User: The target is a bacterial cytoplasmic protein: MFKDKTVAAEISALMLEIGAKLDNSVSLVQKSCDESELNTYRSAVGEIMGRMLIDIMNPIYKQHSELKPEQLS

The starting antibody Fv, numbered sequentially along its heavy (HC) and light (LC) chains, is: VH: EVQLVESGGGLVQPGGSLRLSCAASGFTFSDYDMNWVRQAPGKGLEWVSWIKKDSDKIYYADSVKGRFTISRDNAKNSLSLQMNSLRDEDTAVYYCARSFTFFGLILINVWGQGTTVTVSS VL: DIQMTQSPSSVSASVGDRVTITCRASQGIIVYLAWYQQKPGKAPKFLIYAGVILASGVPSRFSGSGSGTDFTLTISSLQPEDFATYYCLQSLRTPFTFGGGTKVEIK

Co-folded model of the target and the binder:
Amino acid sequence: MFKDKTVAAEISALMLEIGAKLDNSVSLVQKSCDESELNTYRSAVGEIMGRMLIDIMNPIYKQHSELKPEQLS
Amino acid sequence: EVQLVESGGGLVQPGGSLRLSCAASGFTFSDYDMNWVRQAPGKGLEWVSWIKKDSDKIYYADSVKGRFTISRDNAKNSLSLQMNSLRDEDTAVYYCARSFTFFGLILINVWGQGTTVTVSS
Amino acid sequence: DIQMTQSPSSVSASVGDRVTITCRASQGIIVYLAWYQQKPGKAPKFLIYAGVILASGVPSRFSGSGSGTDFTLTISSLQPEDFATYYCLQSLRTPFTFGGGTKVEIK
Repeated sequence: MFKDKTVAAEISALMLEIGAKLDNSVSLVQKSCDESELNTYRSAVGEIMGRMLIDIMNPIYKQHSELKPEQLS
Repeated sequence: EVQLVESGGGLVQPGGSLRLSCAASGFTFSDYDMNWVRQAPGKGLEWVSWIKKDSDKIYYADSVKGRFTISRDNAKNSLSLQMNSLRDEDTAVYYCARSFTFFGLILINVWGQGTTVTVSS
Repeated sequence: DIQMTQSPSSVSASVGDRVTITCRASQGIIVYLAWYQQKPGKAPKFLIYAGVILASGVPSRFSGSGSGTDFTLTISSLQPEDFATYYCLQSLRTPFTFGGGTKVEIK
């Protein structure tokens, strides 16, 4: 996805920022809500994050492997 | 080189206690969540416990709740597992394992070589 | 708790064979599944995350597929170094749970 490396880098950075905020929202629910609410929320956010990872992030990193976060390397 | 080195395994009587330690090196320990995973002889892997990078959240497997306590010291790059009221079924190799959260996934991507705990009468 | 069922429990295959290992979750786990390889006497090695994405340094003969409850690990052309036990792990809900493992033996 994205032949232009500058565009790929900007979209990757945006996706990483959104992903981190979504992970933080799950942490808030873990801290502040019961298990039932956590399980419902995590599943809903998990659908969103899973789609972002497989359909957006992975195609970017297949074409621009240098943009992949160091933790995945 | 990223490394995790477990220590503190040994032979212990049922009902006894043991403390495992894990020394981390080659990475910024405070950036990662940590896990204990065990494997009984001839059996599969069993996740035991997880502690968040800042220690503000901890999870345990049901089989160890109330008996095991995970802790970490980010200043010393160390992870610990205090094991109390040990039972025969706690006999296993115990792995220290590093993970991070990525889009909600728990990626356990660095493992120690394990320390052996034997609980025997 | 989410139960993870792996099949087969073991398989004997020759070098060059295609090997397929399956993992089934008792509840939907979306794509929150990882695959690990473990050789005798060694710690597990991370292979695949999100059901389908190869970890860095993993040979391209390994692939993953599936979503929801049914997941597959495929080794397209088995090599001598692929002799190991393979585990799936779900990470959608605590407690995180491994499958029972699949032992791959070279004939």

Reply: All structures and binding changes here are computed predictions, not laboratory measurements.

User: Does HC G104L with LC A50Y tighten or loosen the complex?

Reply: It loosens the modelled complex greatly. HC Leu104 keeps glycine's backbone hydrogen bond to target Asp23 and adds contacts with target Val26, Arg42, Val45 and Met49. LC Tyr50 presses against target Leu53, which alanine only grazes. Hydrogen bonds to target Ser27 and Gln71 disappear, perhaps through crowding, but neither substitution can be blamed alone.

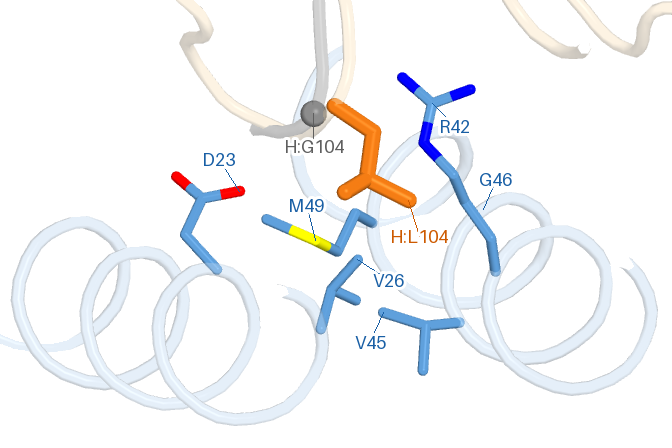
HC G104L near target Asp23, Arg42 and Met49, with the old residue gray, the new one orange and the target blue. Dashes in these pictures mark polar contacts in a single prediction; the text follows the consensus of the predictions, so the two can differ.

User: Is HC Y59H with HC F102E a help, a hindrance or neither?

Reply: A predicted hindrance. HC His59 loses tyrosine's hydrogen bond to target Gln30. HC Phe102 rests against target Leu16, Leu53, Pro69 and Leu72, whereas glutamate makes only glancing contacts. A charge probably suits that hydrophobic patch poorly.

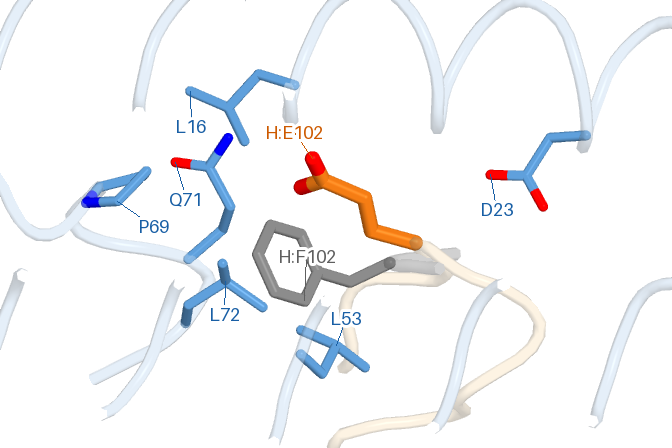
HC F102E with target Leu16, Leu53, Pro69 and Leu72.

User: How does binding shift with HC F100S and LC S56V?

Reply: Predicted binding hardly shifts. HC Ser100 gives up phenylalanine's contact with target Gln71, while LC Val56 reaches beyond target Ser73 to Lys68 and Leu72. The loss and gain may cancel.

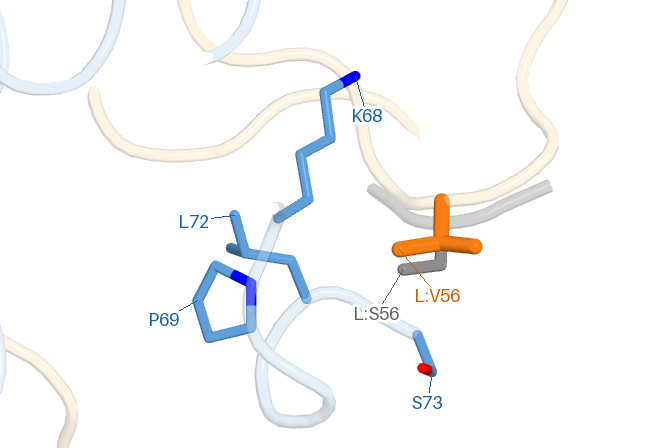
LC S56V with target Lys68, Leu72 and Ser73, the old binder overlaid on the new pose.

User: Does HC F103H with LC Y32F tighten or loosen the complex?

Reply: Neither; the modelled complex is about as tight. HC His103 retains most of phenylalanine's packing, including target Leu16, Met49 and Leu53, and trades target Met52 for a hydrogen bond to the Met15 backbone. LC Phe32 still lies against target Gly46, without tyrosine's hydrogen bond.

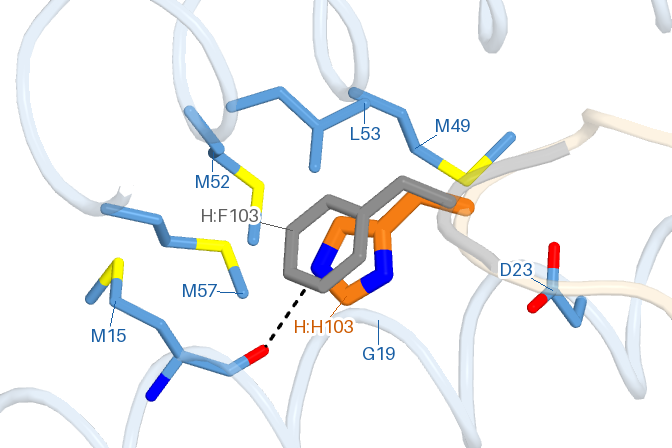
HC F103H with target Met15, Met49, Met52 and Leu53.

User: What is your verdict on HC F102V?

Reply: A hindrance to predicted binding. At this CDR-H3 position, valine keeps target Leu72 but loses Leu16, Leu53 and Pro69. Being hydrophobic seems insufficient: the patch apparently needs the ring's reach too.

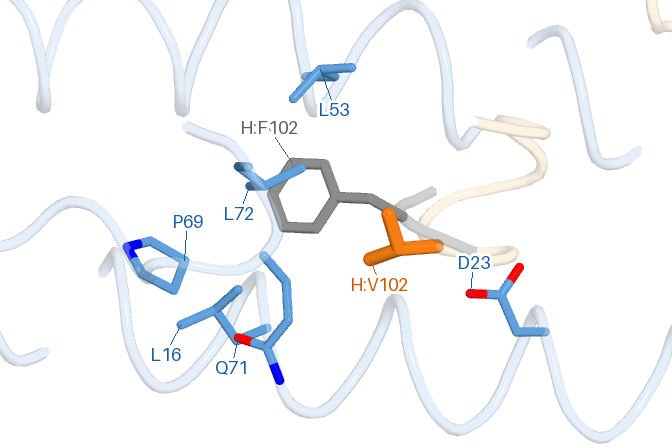
HC F102V with target Leu16, Leu53, Pro69 and Leu72.

User: Does binding shift with HC Y59F?

Reply: Not appreciably, in the prediction. Removing the hydroxyl removes the hydrogen bond to target Gln30, and bonds to target Ser27 and Asp23 vanish elsewhere. The contacts do not explain why this costs so little.

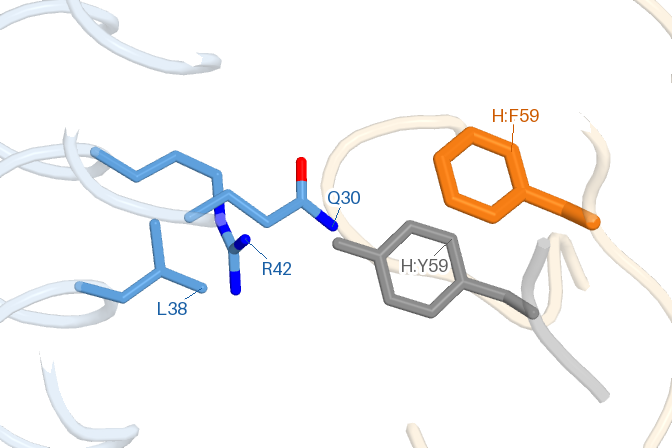
HC Y59F with target Gln30, Leu38 and Arg42.

User: Is the complex tighter or looser with HC Y32I and HC N109D?

Reply: Neither, as modelled. HC position 32 has no stable target contact with either side chain. HC Asp109 lacks asparagine's donor group and loses the hydrogen bond to the target Gln71 backbone, while contacts with target Lys31 and Arg42 appear elsewhere.

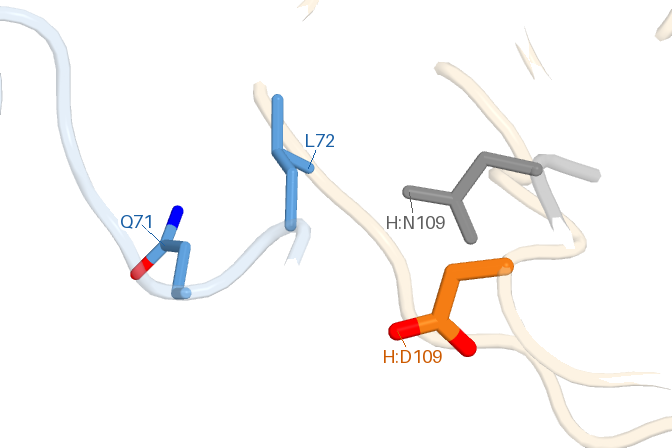
HC N109D with target Gln71 and Leu72.

User: Does HC F103Y with LC I30H help or hinder?

Reply: It hinders predicted binding. HC Tyr103 hydrogen-bonds to the target Met15 backbone but loses target Leu16, Leu53 and Asp23. LC His30 keeps isoleucine's packing and adds hydrogen bonds to target Ser43. The new bonds may not repay the lost contacts, though the two effects cannot be separated. The start remains the best design so far.

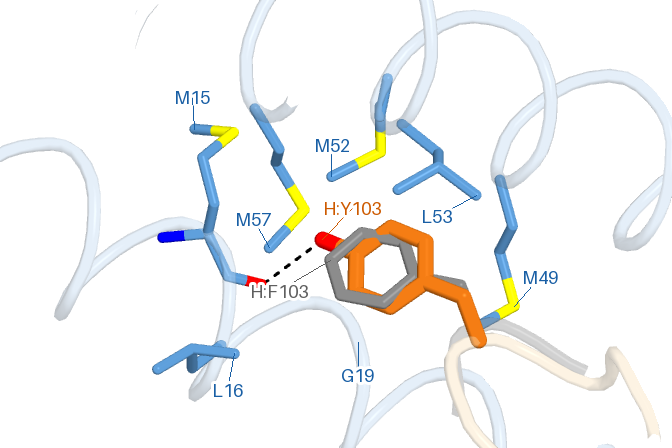
HC F103Y with target Met15, Leu16, Met49 and Leu53.

User: How does binding shift with HC G104N?

Reply: Predicted binding shifts upward. In CDR-H3, Asn104 keeps glycine's backbone bond to target Asp23, adds hydrogen bonds to target Arg42, and nestles against that residue and target Met49. Its small amide probably fills space while satisfying polar partners. This becomes the best design so far.

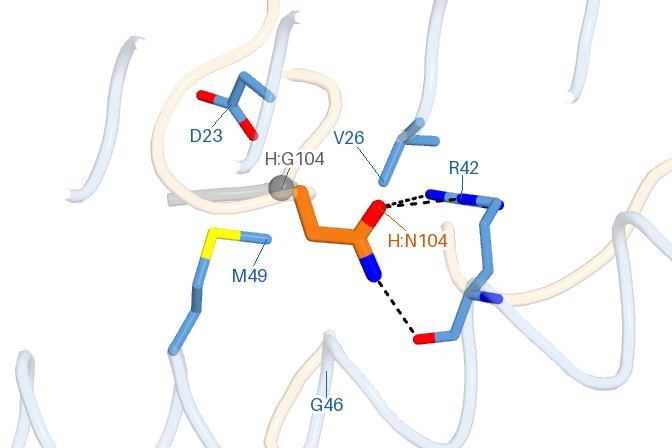
HC G104N with target Asp23, Arg42 and Met49.

User: On that design, does HC F100Q with LC L92D tighten or loosen the complex?

Reply: It loosens the modelled complex. HC Gln100 keeps target Gln71 but loses Leu72, and LC Asp92 loses leucine's backbone bond to target Arg42. The whole binder also shifts, so the cause is hard to locate.

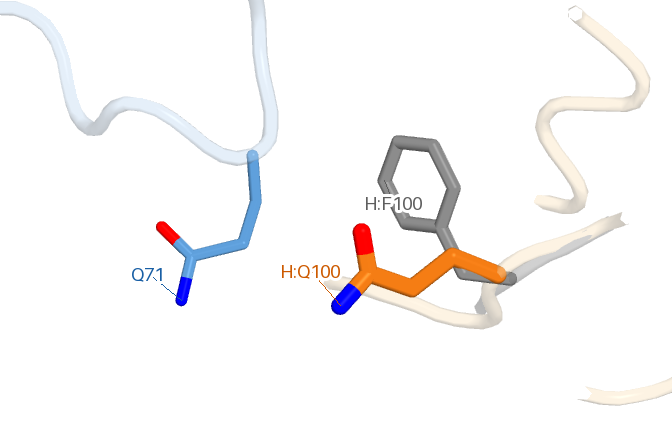
HC F100Q with target Gln71, the old binder overlaid on the new pose.

User: Is HC N109D, without HC Y32I, a help or a hindrance?

Reply: Neither, really, by prediction. The hydrogen bond to the target Gln71 backbone goes again, suggesting that it contributes little. The substitution is not kept.

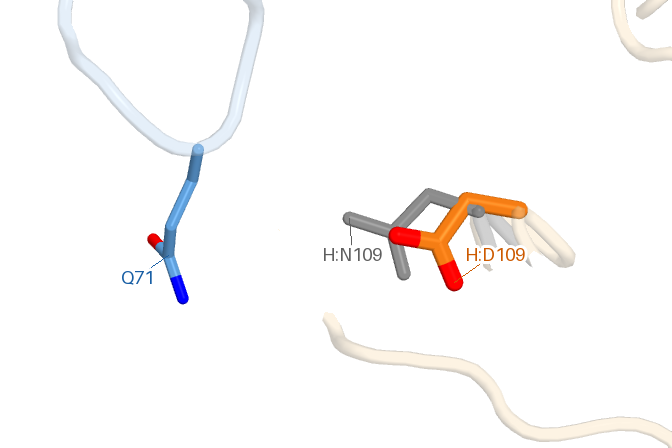
HC N109D with target Gln71.

User: Which way, if any, does binding move with HC K52L and LC S91D?

Reply: Upward, in the model. HC Leu52 replaces lysine's hydrogen bonds to target Ser27 and Gln30 with packing against Gln30, and HC Asp54 and Asp56 gain salt bridges to target Lys31. LC Asp91 keeps serine's backbone bond to target Arg42. Making the binder more negative near these basic residues may help, though this step isolates neither substitution. Both carry forward.

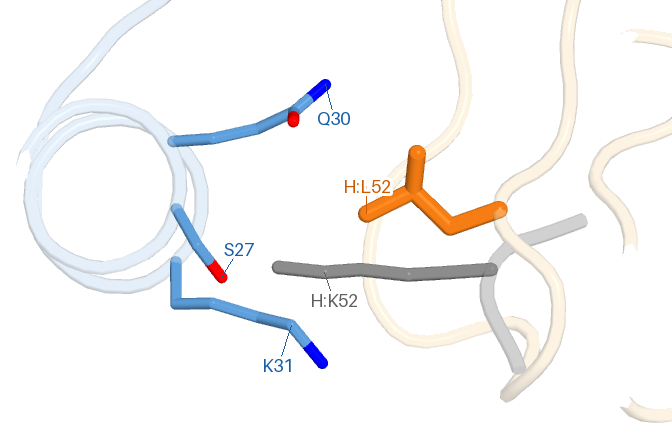
HC K52L with target Ser27, Gln30 and Lys31.

User: Does LC V52I tighten or loosen the complex?

Reply: Neither; modelled binding is essentially unchanged. Both side chains touch target Ile54 from CDR-L2, and the extra carbon finds no new partner. Valine stays.

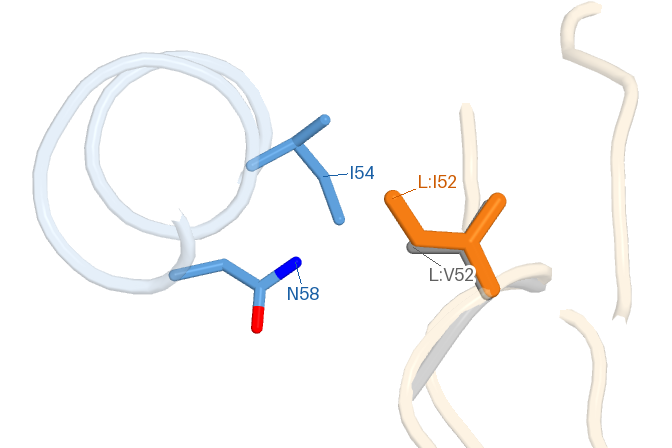
LC V52I with target Ile54 and Asn58.

User: What is your verdict on HC T101I with LC Y32H?

Reply: A predicted help. HC Ile101 settles against target Asp23, which threonine only brushes. LC His32 stays against target Gly46 but loses tyrosine's hydrogen bond. Packing grows at target Ser43, Gly46 and Ile54 while some CDR-H2 contacts go. A closer central fit may explain the gain, which belongs to the pair. Both are kept.

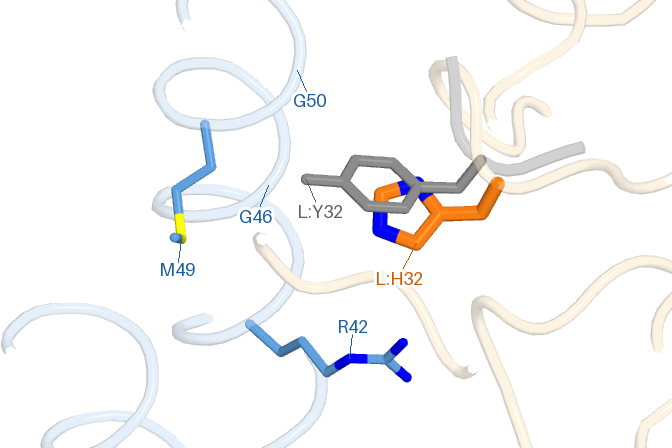
LC Y32H with target Arg42, Gly46, Met49 and Gly50.

User: How does binding shift with LC A50M?

Reply: Predicted binding shifts sharply downward. LC Met50 contacts target Leu53 in place of alanine's Ile54, while HC Ile101 loses target Asp23 and HC Phe102 loses target Pro69. A bulky residue here probably wedges the surfaces apart, which also fits the step containing LC A50Y.

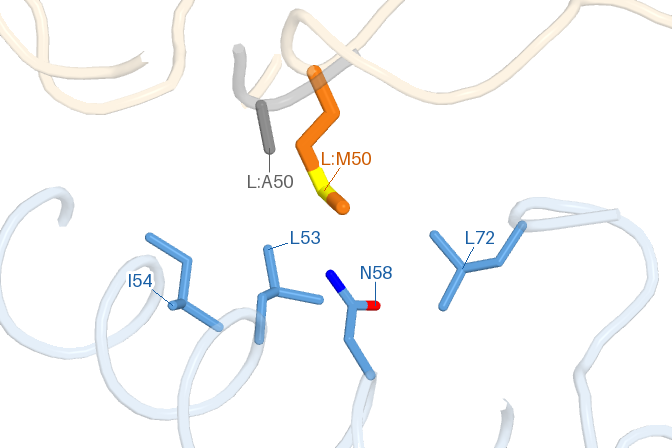
LC A50M with target Leu53, Ile54, Asn58 and Leu72.

User: Which design is best overall?

Reply: The variant with HC K52L, T101I and G104N plus LC Y32H and S91D. It ranks far above the start in predicted binding, and its interface is modelled with confidence.

Its sequence is: VH: EVQLVESGGGLVQPGGSLRLSCAASGFTFSDYDMNWVRQAPGKGLEWVSWILKDSDKIYYADSVKGRFTISRDNAKNSLSLQMNSLRDEDTAVYYCARSFIFFNLILINVWGQGTTVTVSS VL: DIQMTQSPSSVSASVGDRVTITCRASQGIIVHLAWYQQKPGKAPKFLIYAGVILASGVPSRFSGSGSGTDFTLTISSLQPEDFATYYCLQDLRTPFTFGGGTKVEIK

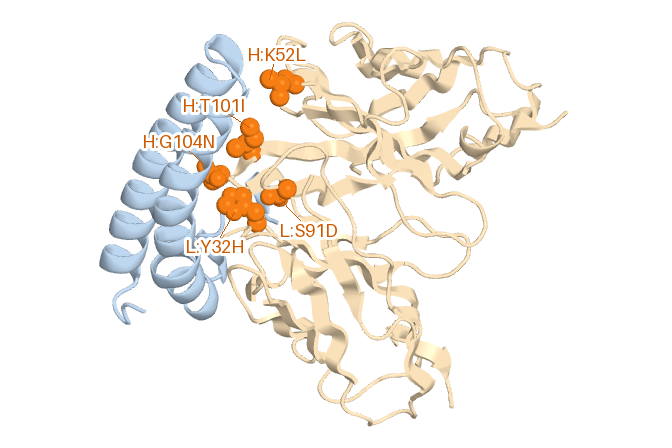
The final complex, with the target pale blue, the binder pale orange and side chains that differ from the start as orange spheres.

User: What does this target want from a binder?

Reply: The predictions favor a CDR-H3 that fits closely against the target's helices. HC 102 does best with a large hydrophobic ring against target Leu16, Pro69 and Leu72. HC 103 suits phenylalanine among the target's leucines and methionines, with histidine tolerated in one pairing. HC 104 favors asparagine, hydrogen-bonded to target Arg42, and LC 50 favors a small residue beside target Ile54.

Two further preferences are supported only as pairs: HC Leu52 with LC Asp91, facing target Gln30 and Arg42, and HC Ile101 with LC His32, against target Asp23 and Gly46. Conservative substitutions at HC 59, HC 109 and LC 52 make little predicted difference.

The predictions argue most clearly against bulk at LC 50 and a smaller side chain at HC 102. Glutamate at HC 102, tyrosine at HC 103, leucine at HC 104 and aspartate at LC 92 are also suspect, though each appears only alongside another substitution.